The target is gas vesicle protein GvpG from Myxococcia.

Target sequence: MLIIDDLIAAPFKGVWWVFKKIHQATMDELESRQRQTRSELSELYMQLETGRITEAEFDAREKELLDRLDEIKKMREGPSPPAPPGEER

Starting nanobody, numbered sequentially along the chain: EVQLQASGGGLVQAGGSLRLSCAASGRAVIKTDKAWFRQAPGKEREFVTAIDWLDGSTSYTDSVKGRFTISRDNAKNTVYLEMNSLKPEDTAVYYCATLSYIPNDIEYDESAYAYWGQGTQVTVSS

Modelled complex:
């Protein structure tokens, strides 16, 4: 019943385009957060090198930033949007 | 101050394998990229491979792709270079290096690397 499948598939192309835009915006935001967190880590290492924080303060803050990067990685590796309708071969 | 200790070099026949290690130590051991560079006799030092310490992504120069593998052990602050299918043109002093900051992308230019090991000789006989 290919005719029924063709009629049903056509209205979903707009929904697929919306999913693709949301997925892309989410990935861009996660990338921006990752860059910011990496920058915060670099600053934290500089503070330790120059003696502006203790090793205990560094360890606590480093763990927080590393946990944040791990959460971002998990979100970036999450499920992708479904393939567009009519993309079969 | 970061100290890098590279080891595992030696003499090996063509087609053989070696595993290099580079251990990082010091007060400000940072969880950032580690790289391997090499310098063959009469040539300039060149990038071989690097690993992003945080996400594990890697990059390799074309001449070693598929033969060399970089890996890390976070608990030991150590990076490894597994070298397989070695060729005489791989003969060089191999240096490990690291940054003083956390980059967004792998750094290929040796001038970006702030801390360097003393190097370990790898010799591949034909």

All structures and effects on binding described here are computed predictions, not measurements.

## Mutant 1: I102→L

The I102→L mutant is predicted to bind more weakly than the parent sequence, meaning the best design so far, here the starting nanobody. In the binder's CDR3, I102 lies against target residues R38, L41 and Y45, and its backbone hydrogen-bonds to the target's S42. Leucine yields no reliable model of the complex. Since it is similarly hydrophobic, the fit may depend on where the side chain branches.

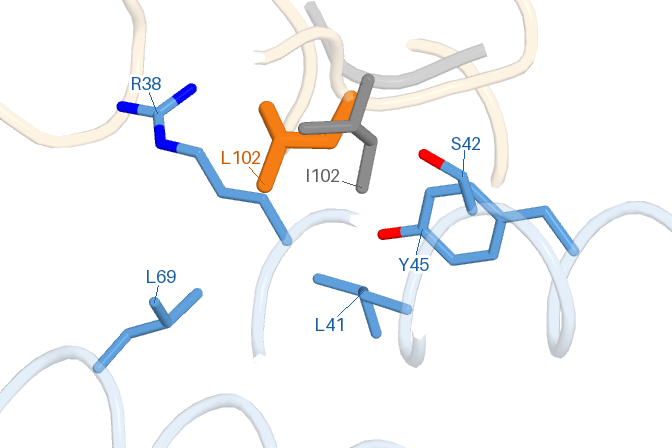
I102→L beside target R38, L41, S42 and Y45, with the old side chain gray, the new one orange and target residues blue. Dashes in these pictures mark polar contacts in a single prediction; a bond that most other predictions lack is treated as absent in the text.

## Mutant 2: V29→Y, Y101→R, I102→Q

In the prediction, the mutant carrying V29→Y, Y101→R and I102→Q performs worse than the parent sequence. V29 in CDR1 only grazes target Y45, as Y101 in CDR3 does target S42. The mutant cannot be placed with confidence. Polar glutamine may poorly replace the packing of I102, but its effect is not isolated.

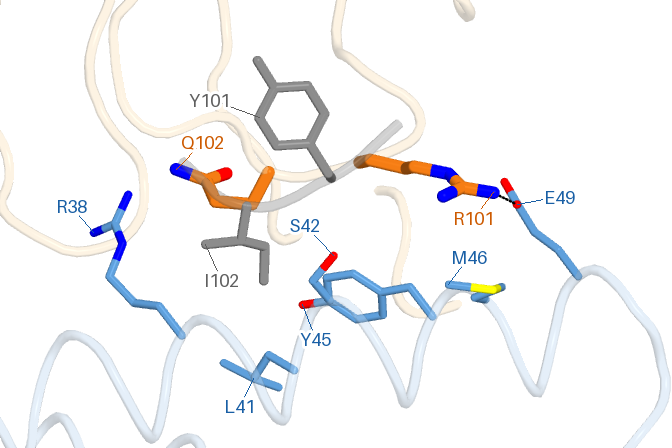
I102→Q and Y101→R with target R38, L41, S42, Y45, M46 and E49.

## Mutant 3: K31→R, Y101→Q, Y115→W

Against the parent sequence, K31→R with Y101→Q and Y115→W likely loses on predicted binding. K31 in CDR1 forms a salt bridge with target E62, rests on target L66 and makes a backbone hydrogen bond to target Y45. Both CDR3 tyrosines are peripheral, with Y115 just reaching target E49. Arginine keeps the charge in a bulkier group, but no dependable structure shows whether that matters.

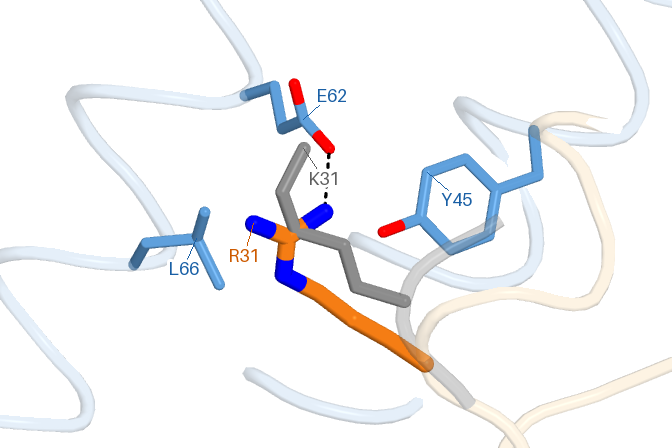
K31→R with target Y45, E62 and L66.

## Mutant 4: D52→Y, D55→Y, I102→L

Together, D52→Y, D55→Y and I102→L weaken the predicted interaction. Both CDR2 aspartates form salt bridges with target R38, which neutral tyrosines cannot do. The binding mode becomes uncertain, and because I102→L is unfavorable alone, the loss cannot be assigned to the missing charges.

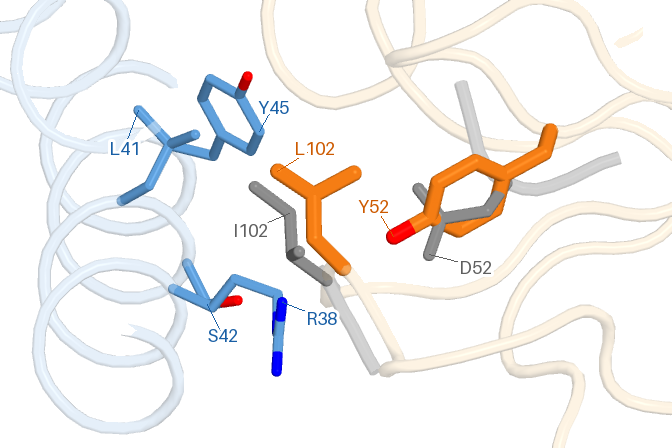
I102→L and D52→Y with target R38, L41, S42 and Y45.

## Mutant 5: K31→D, D52→E, L54→N

With K31→D, D52→E and L54→N, computed binding is weaker than that of the parent sequence. Aspartate reverses the charge facing target E62, while in CDR2 glutamate lengthens a partner of target R38 and asparagine replaces a leucine resting on that arginine. Any of these could contribute, and no reliable complex distinguishes them.

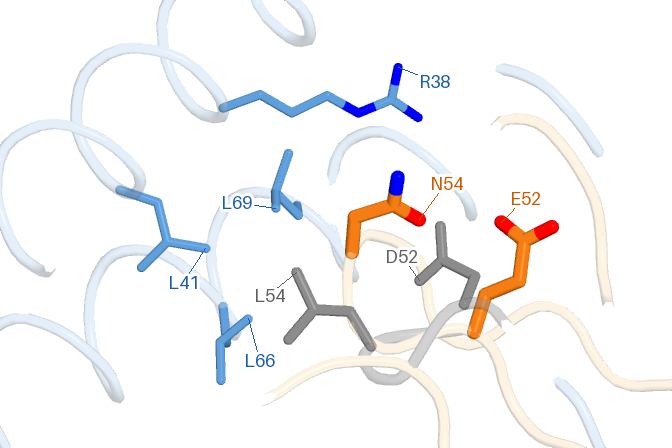
L54→N and D52→E with target R38, L41, L66 and L69.

## Mutant 6: K31→R, T32→L, N104→D

The mutant combining K31→R, T32→L and N104→D is predicted to perform worse than the parent sequence. Beforehand, K31 pairs with target E62, its neighbor T32 has no consistent contact, and N104 in CDR3 leans on target R35. The new contacts are unresolved, so K31→R, shared with mutant 3, is only one possible cause.

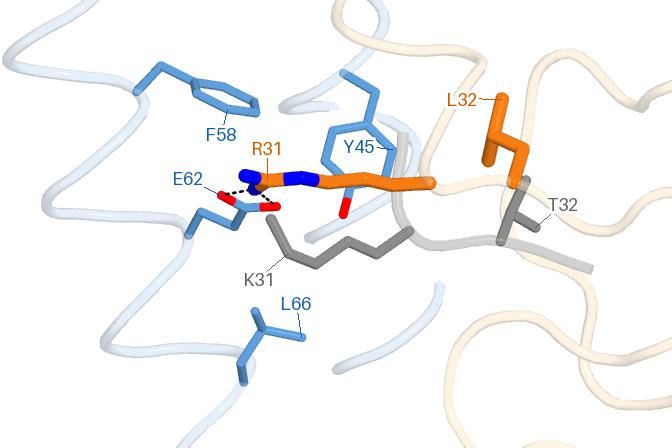
K31→R and T32→L with target Y45, F58, E62 and L66.

## Mutant 7: D52→E

On its own, D52→E likely loses to the parent sequence on modelled binding. Glutamate retains the charge with which D52 engages target R38, yet the binder no longer has a well-defined placement. The added methylene group may spoil the geometry of the salt bridge.

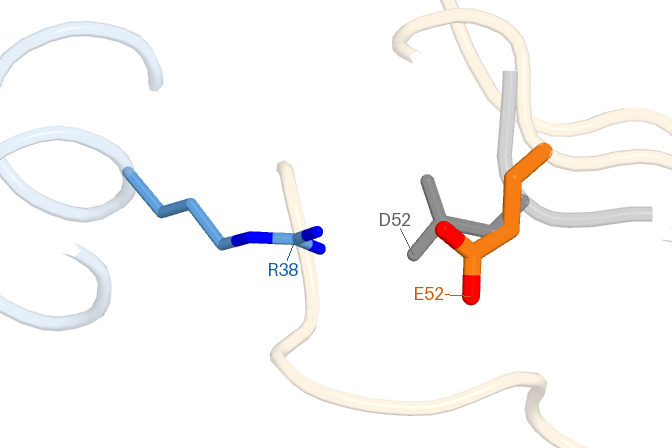
D52→E with target R38.

## Mutant 8: N104→S

The predicted effect of N104→S is a weaker interaction. Serine is shorter than asparagine and may offer too little surface to target R35, although the mutant complex is too uncertain to confirm this.

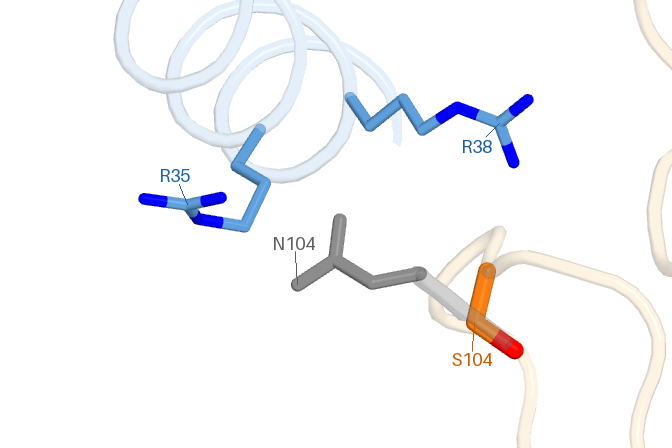
N104→S with target R35 and R38.

## Mutant 9: D55→N, I102→S, Y115→I

For D55→N with I102→S and Y115→I, expected binding is weaker than that of the parent sequence. Asparagine neutralizes a partner of target R38, serine removes most of the side chain lying on target R38, L41 and Y45, and isoleucine replaces a marginal contact with target E49. Lost charge and lost packing are both plausible causes, with no trustworthy structure to separate them.

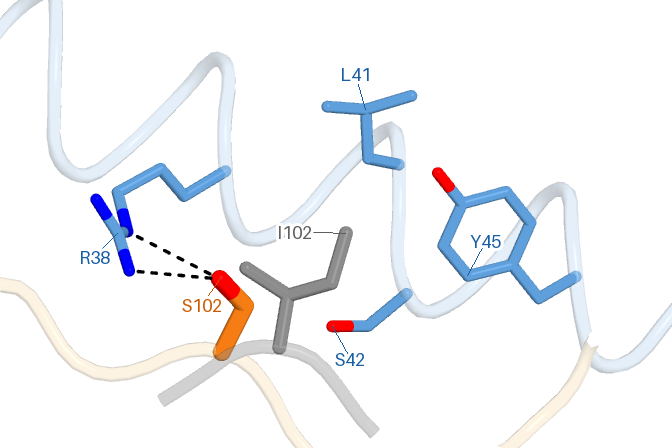
I102→S with target R38, L41, S42 and Y45.

## Mutant 10: K31→S

Against the target, the K31→S mutant is computed to perform worse than the parent sequence, and its position is poorly defined. Short, neutral serine can neither form the salt bridge with target E62 nor match lysine's reach toward target L66. The result suggests that the K31 side chain matters beyond its backbone hydrogen bond.

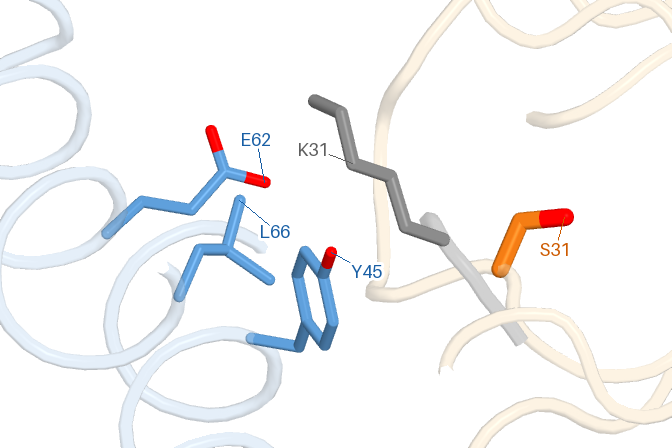
K31→S, laid onto the earlier design's pose, with target Y45, E62 and L66.

## Mutant 11: A28→V

Against the parent sequence, A28→V likely wins on predicted binding. A28 in CDR1 has no consistent contact, whereas valine settles against target Y45 and L48. Its extra methyl groups appear to cover hydrophobic surface that alanine cannot reach. The binder's K31 also gains packing against target Y45. This mutant becomes the parent sequence.

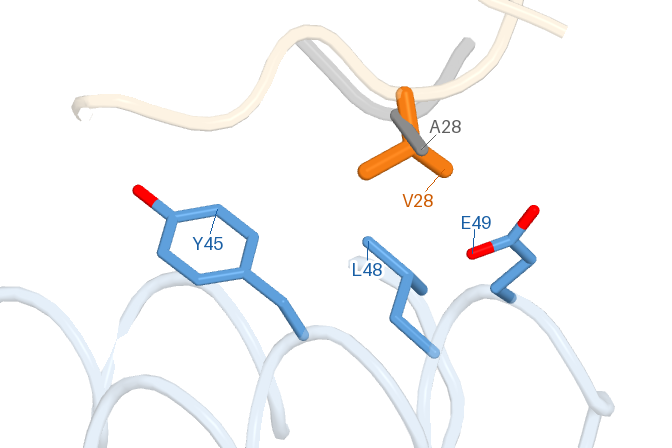
A28→V with target Y45, L48 and E49.

## Mutant 12: I30→F

I30→F is predicted to weaken the interaction with the target. I30 in CDR1 sits against target Y45, and with phenylalanine no convincing bound arrangement emerges. Aromatic rings can stack, but this one may be too large for a spot where binder V28, K31 and I102 also meet that tyrosine.

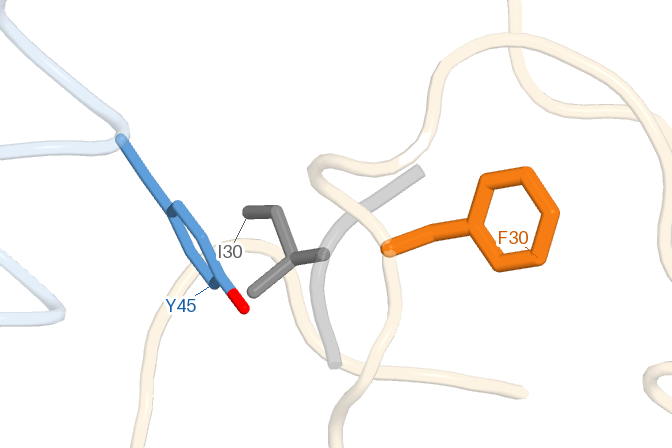
I30→F with target Y45.

## Mutant 13: R27→N, V29→F, S100→K

With R27→N, V29→F and S100→K, predicted binding is far stronger than that of the parent sequence. In CDR1, the hydrogen bond from R27 to the backbone of target E49 gives way to packing of N27 against that residue. Where V29 only brushes target Y45, F29 spreads over target Y45, M46 and E49. In CDR3, S100 has no stable contact, while K100 reaches target M46.

Elsewhere, binder V28 adds packing against target F58 and I102 against target S42, while I30 loses its packing against target Y45. Broader coverage of the helical surface probably explains the gain, but no mutation can be credited alone. All three join V28 in the new parent sequence.

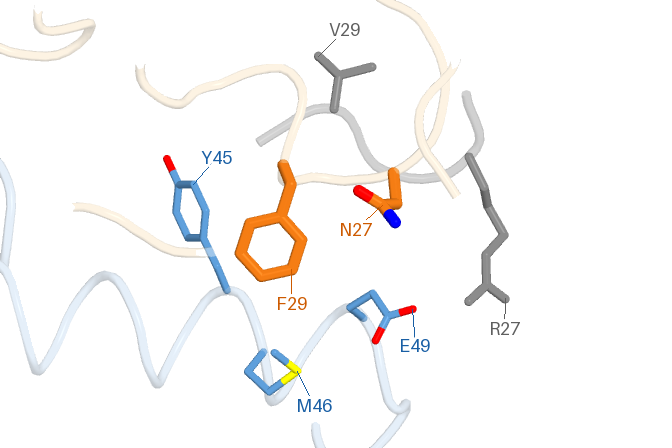
V29→F and R27→N, with the old binder laid onto the new pose, beside target Y45, M46 and E49.

## Mutant 14: N104→D

In the model, the N104→D mutant performs worse than the parent sequence. Asparagine and aspartate both lie against target R35, and the new negative charge produces no salt bridge with it. The contacts do not explain the loss.

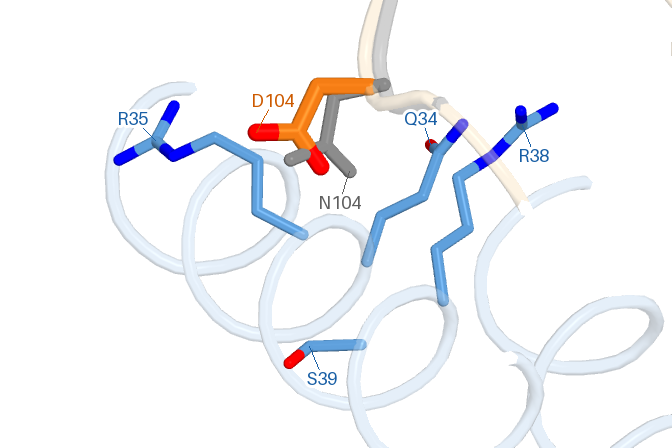
N104→D with target Q34, R35, R38 and S39.

## Mutant 15: F29→Y, P103→Y, N104→W

F29→Y with P103→Y and N104→W likely loses to the parent sequence on computed binding, and by a wide margin. The first mutation adds a hydroxyl to the ring covering target Y45, M46 and E49. The others put large aromatics into CDR3, where the P103 backbone hydrogen-bonds to target R38 and N104 meets target R35. Crowding or altered loop shape could be responsible, but the complex cannot be reliably modelled.

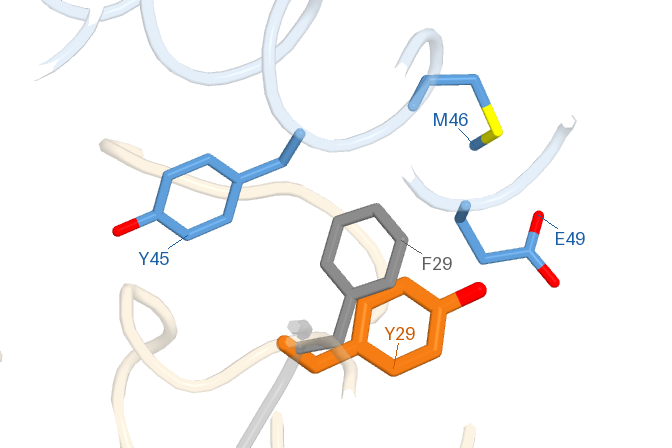
F29→Y, laid onto the earlier design's pose, with target Y45, M46 and E49.

## Mutant 16: Y108→T

Y108→T weakens the modelled interaction. Neither residue at this CDR3 position touches the target consistently, so the contacts offer no explanation. The tyrosine might instead support the conformation of the loop.

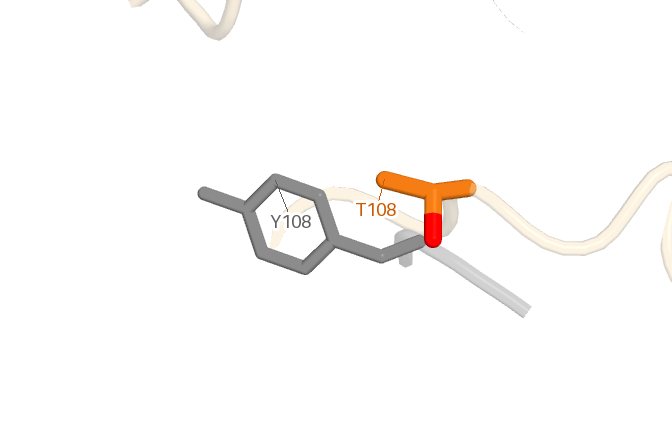
Y108→T, with no target residue near enough to be drawn.

## Mutant 17: V28→I, K31→Y, I102→L

The mutant carrying V28→I, K31→Y and I102→L is expected to bind far more weakly than the parent sequence. It enlarges the valine fitted against target Y45, L48 and F58, removes the charge paired with target E62, and repeats the mutation from mutant 1. Its new contacts are undetermined, as is each mutation's share of the loss.

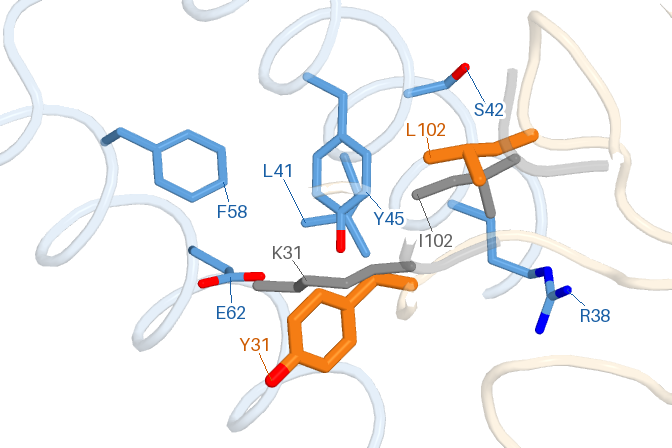
K31→Y and I102→L, laid onto the earlier design's pose, with target R38, L41, S42, Y45, F58 and E62.

## Mutant 18: V28→L, F29→I, I102→L

With V28→L, F29→I and I102→L, the binder is predicted to perform far worse than the parent sequence. Each original side chain lies against target Y45 and its neighbors, and each replacement remains hydrophobic, yet no credible complex results. This surface appears to require particular shapes as well as nonpolar character.

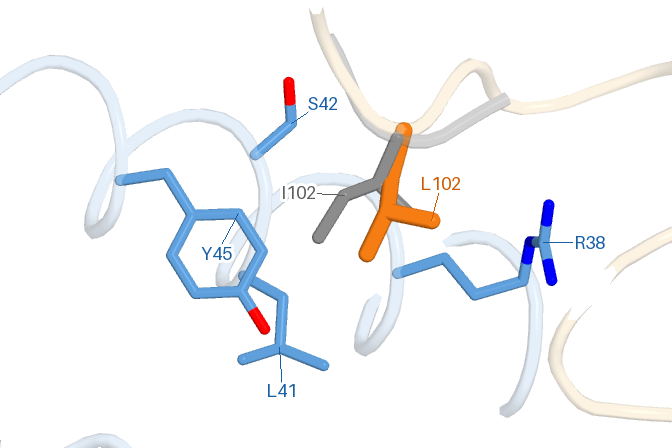
I102→L with target R38, L41, S42 and Y45.

## Mutant 19: D52→N, D55→L, I102→T

Against the parent sequence, D52→N with D55→L and I102→T likely loses heavily on predicted binding. In this parent, D52 retains its salt bridge with target R38, while D55 only skims that residue. The mutations remove both charges and put smaller, more polar threonine at position 102. Loss of the D52 bridge and I102 packing is a reasonable explanation, though the mutant's placement is unresolved.

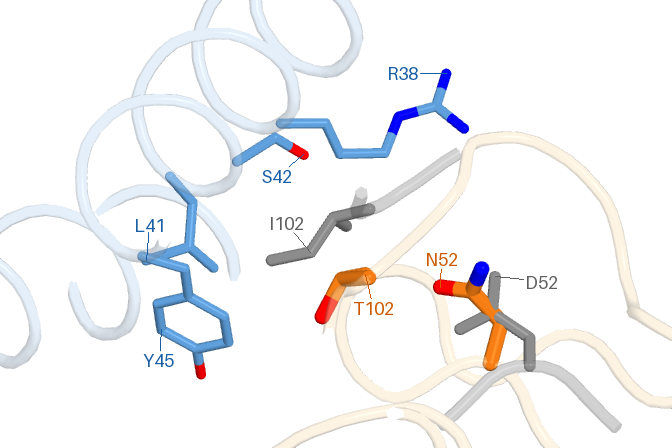
I102→T and D52→N with target R38, L41, S42 and Y45.

## Final design

The best design is mutant 13, which carries R27→N, A28→V, V29→F and S100→K. Its predicted binding is far better than that of the starting nanobody, and its interface is modelled with moderate confidence.

Final sequence: EVQLQASGGGLVQAGGSLRLSCAASGNVFIKTDKAWFRQAPGKEREFVTAIDWLDGSTSYTDSVKGRFTISRDNAKNTVYLEMNSLKPEDTAVYYCATLKYIPNDIEYDESAYAYWGQGTQVTVSS

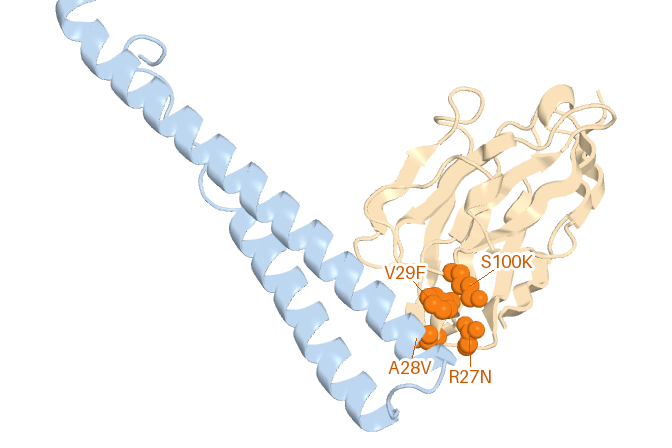
The final complex, with the target pale blue, the binder pale orange and side chains that differ from the start as orange spheres.

## What the predictions favor for GvpG

The predictions favor close hydrophobic packing on the helical surface around target Y45. In CDR1, this means valine at position 28, against target Y45, L48 and F58, and phenylalanine at 29, across target Y45, M46 and E49. Binder N27 and K100 border this patch, although they and F29 are supported only as a group. In CDR3, isoleucine is preferred at 102, where it spans target R38, L41, S42 and Y45.

Around this core, the models favor lysine at binder position 31 to pair with target E62, and aspartate at 52 to pair with target R38. That arginine also meets the binder's hydrophobic L54 and the backbone of P103, while asparagine at 104 suits target R35 better than serine or aspartate does.

The predictions argue against treating similar side chains as interchangeable, since I102→L, D52→E and N104→D are each unfavorable alone. They also disfavor phenylalanine at binder position 30, serine at 31, and threonine at 108, even though that last position has no regular contact with the target.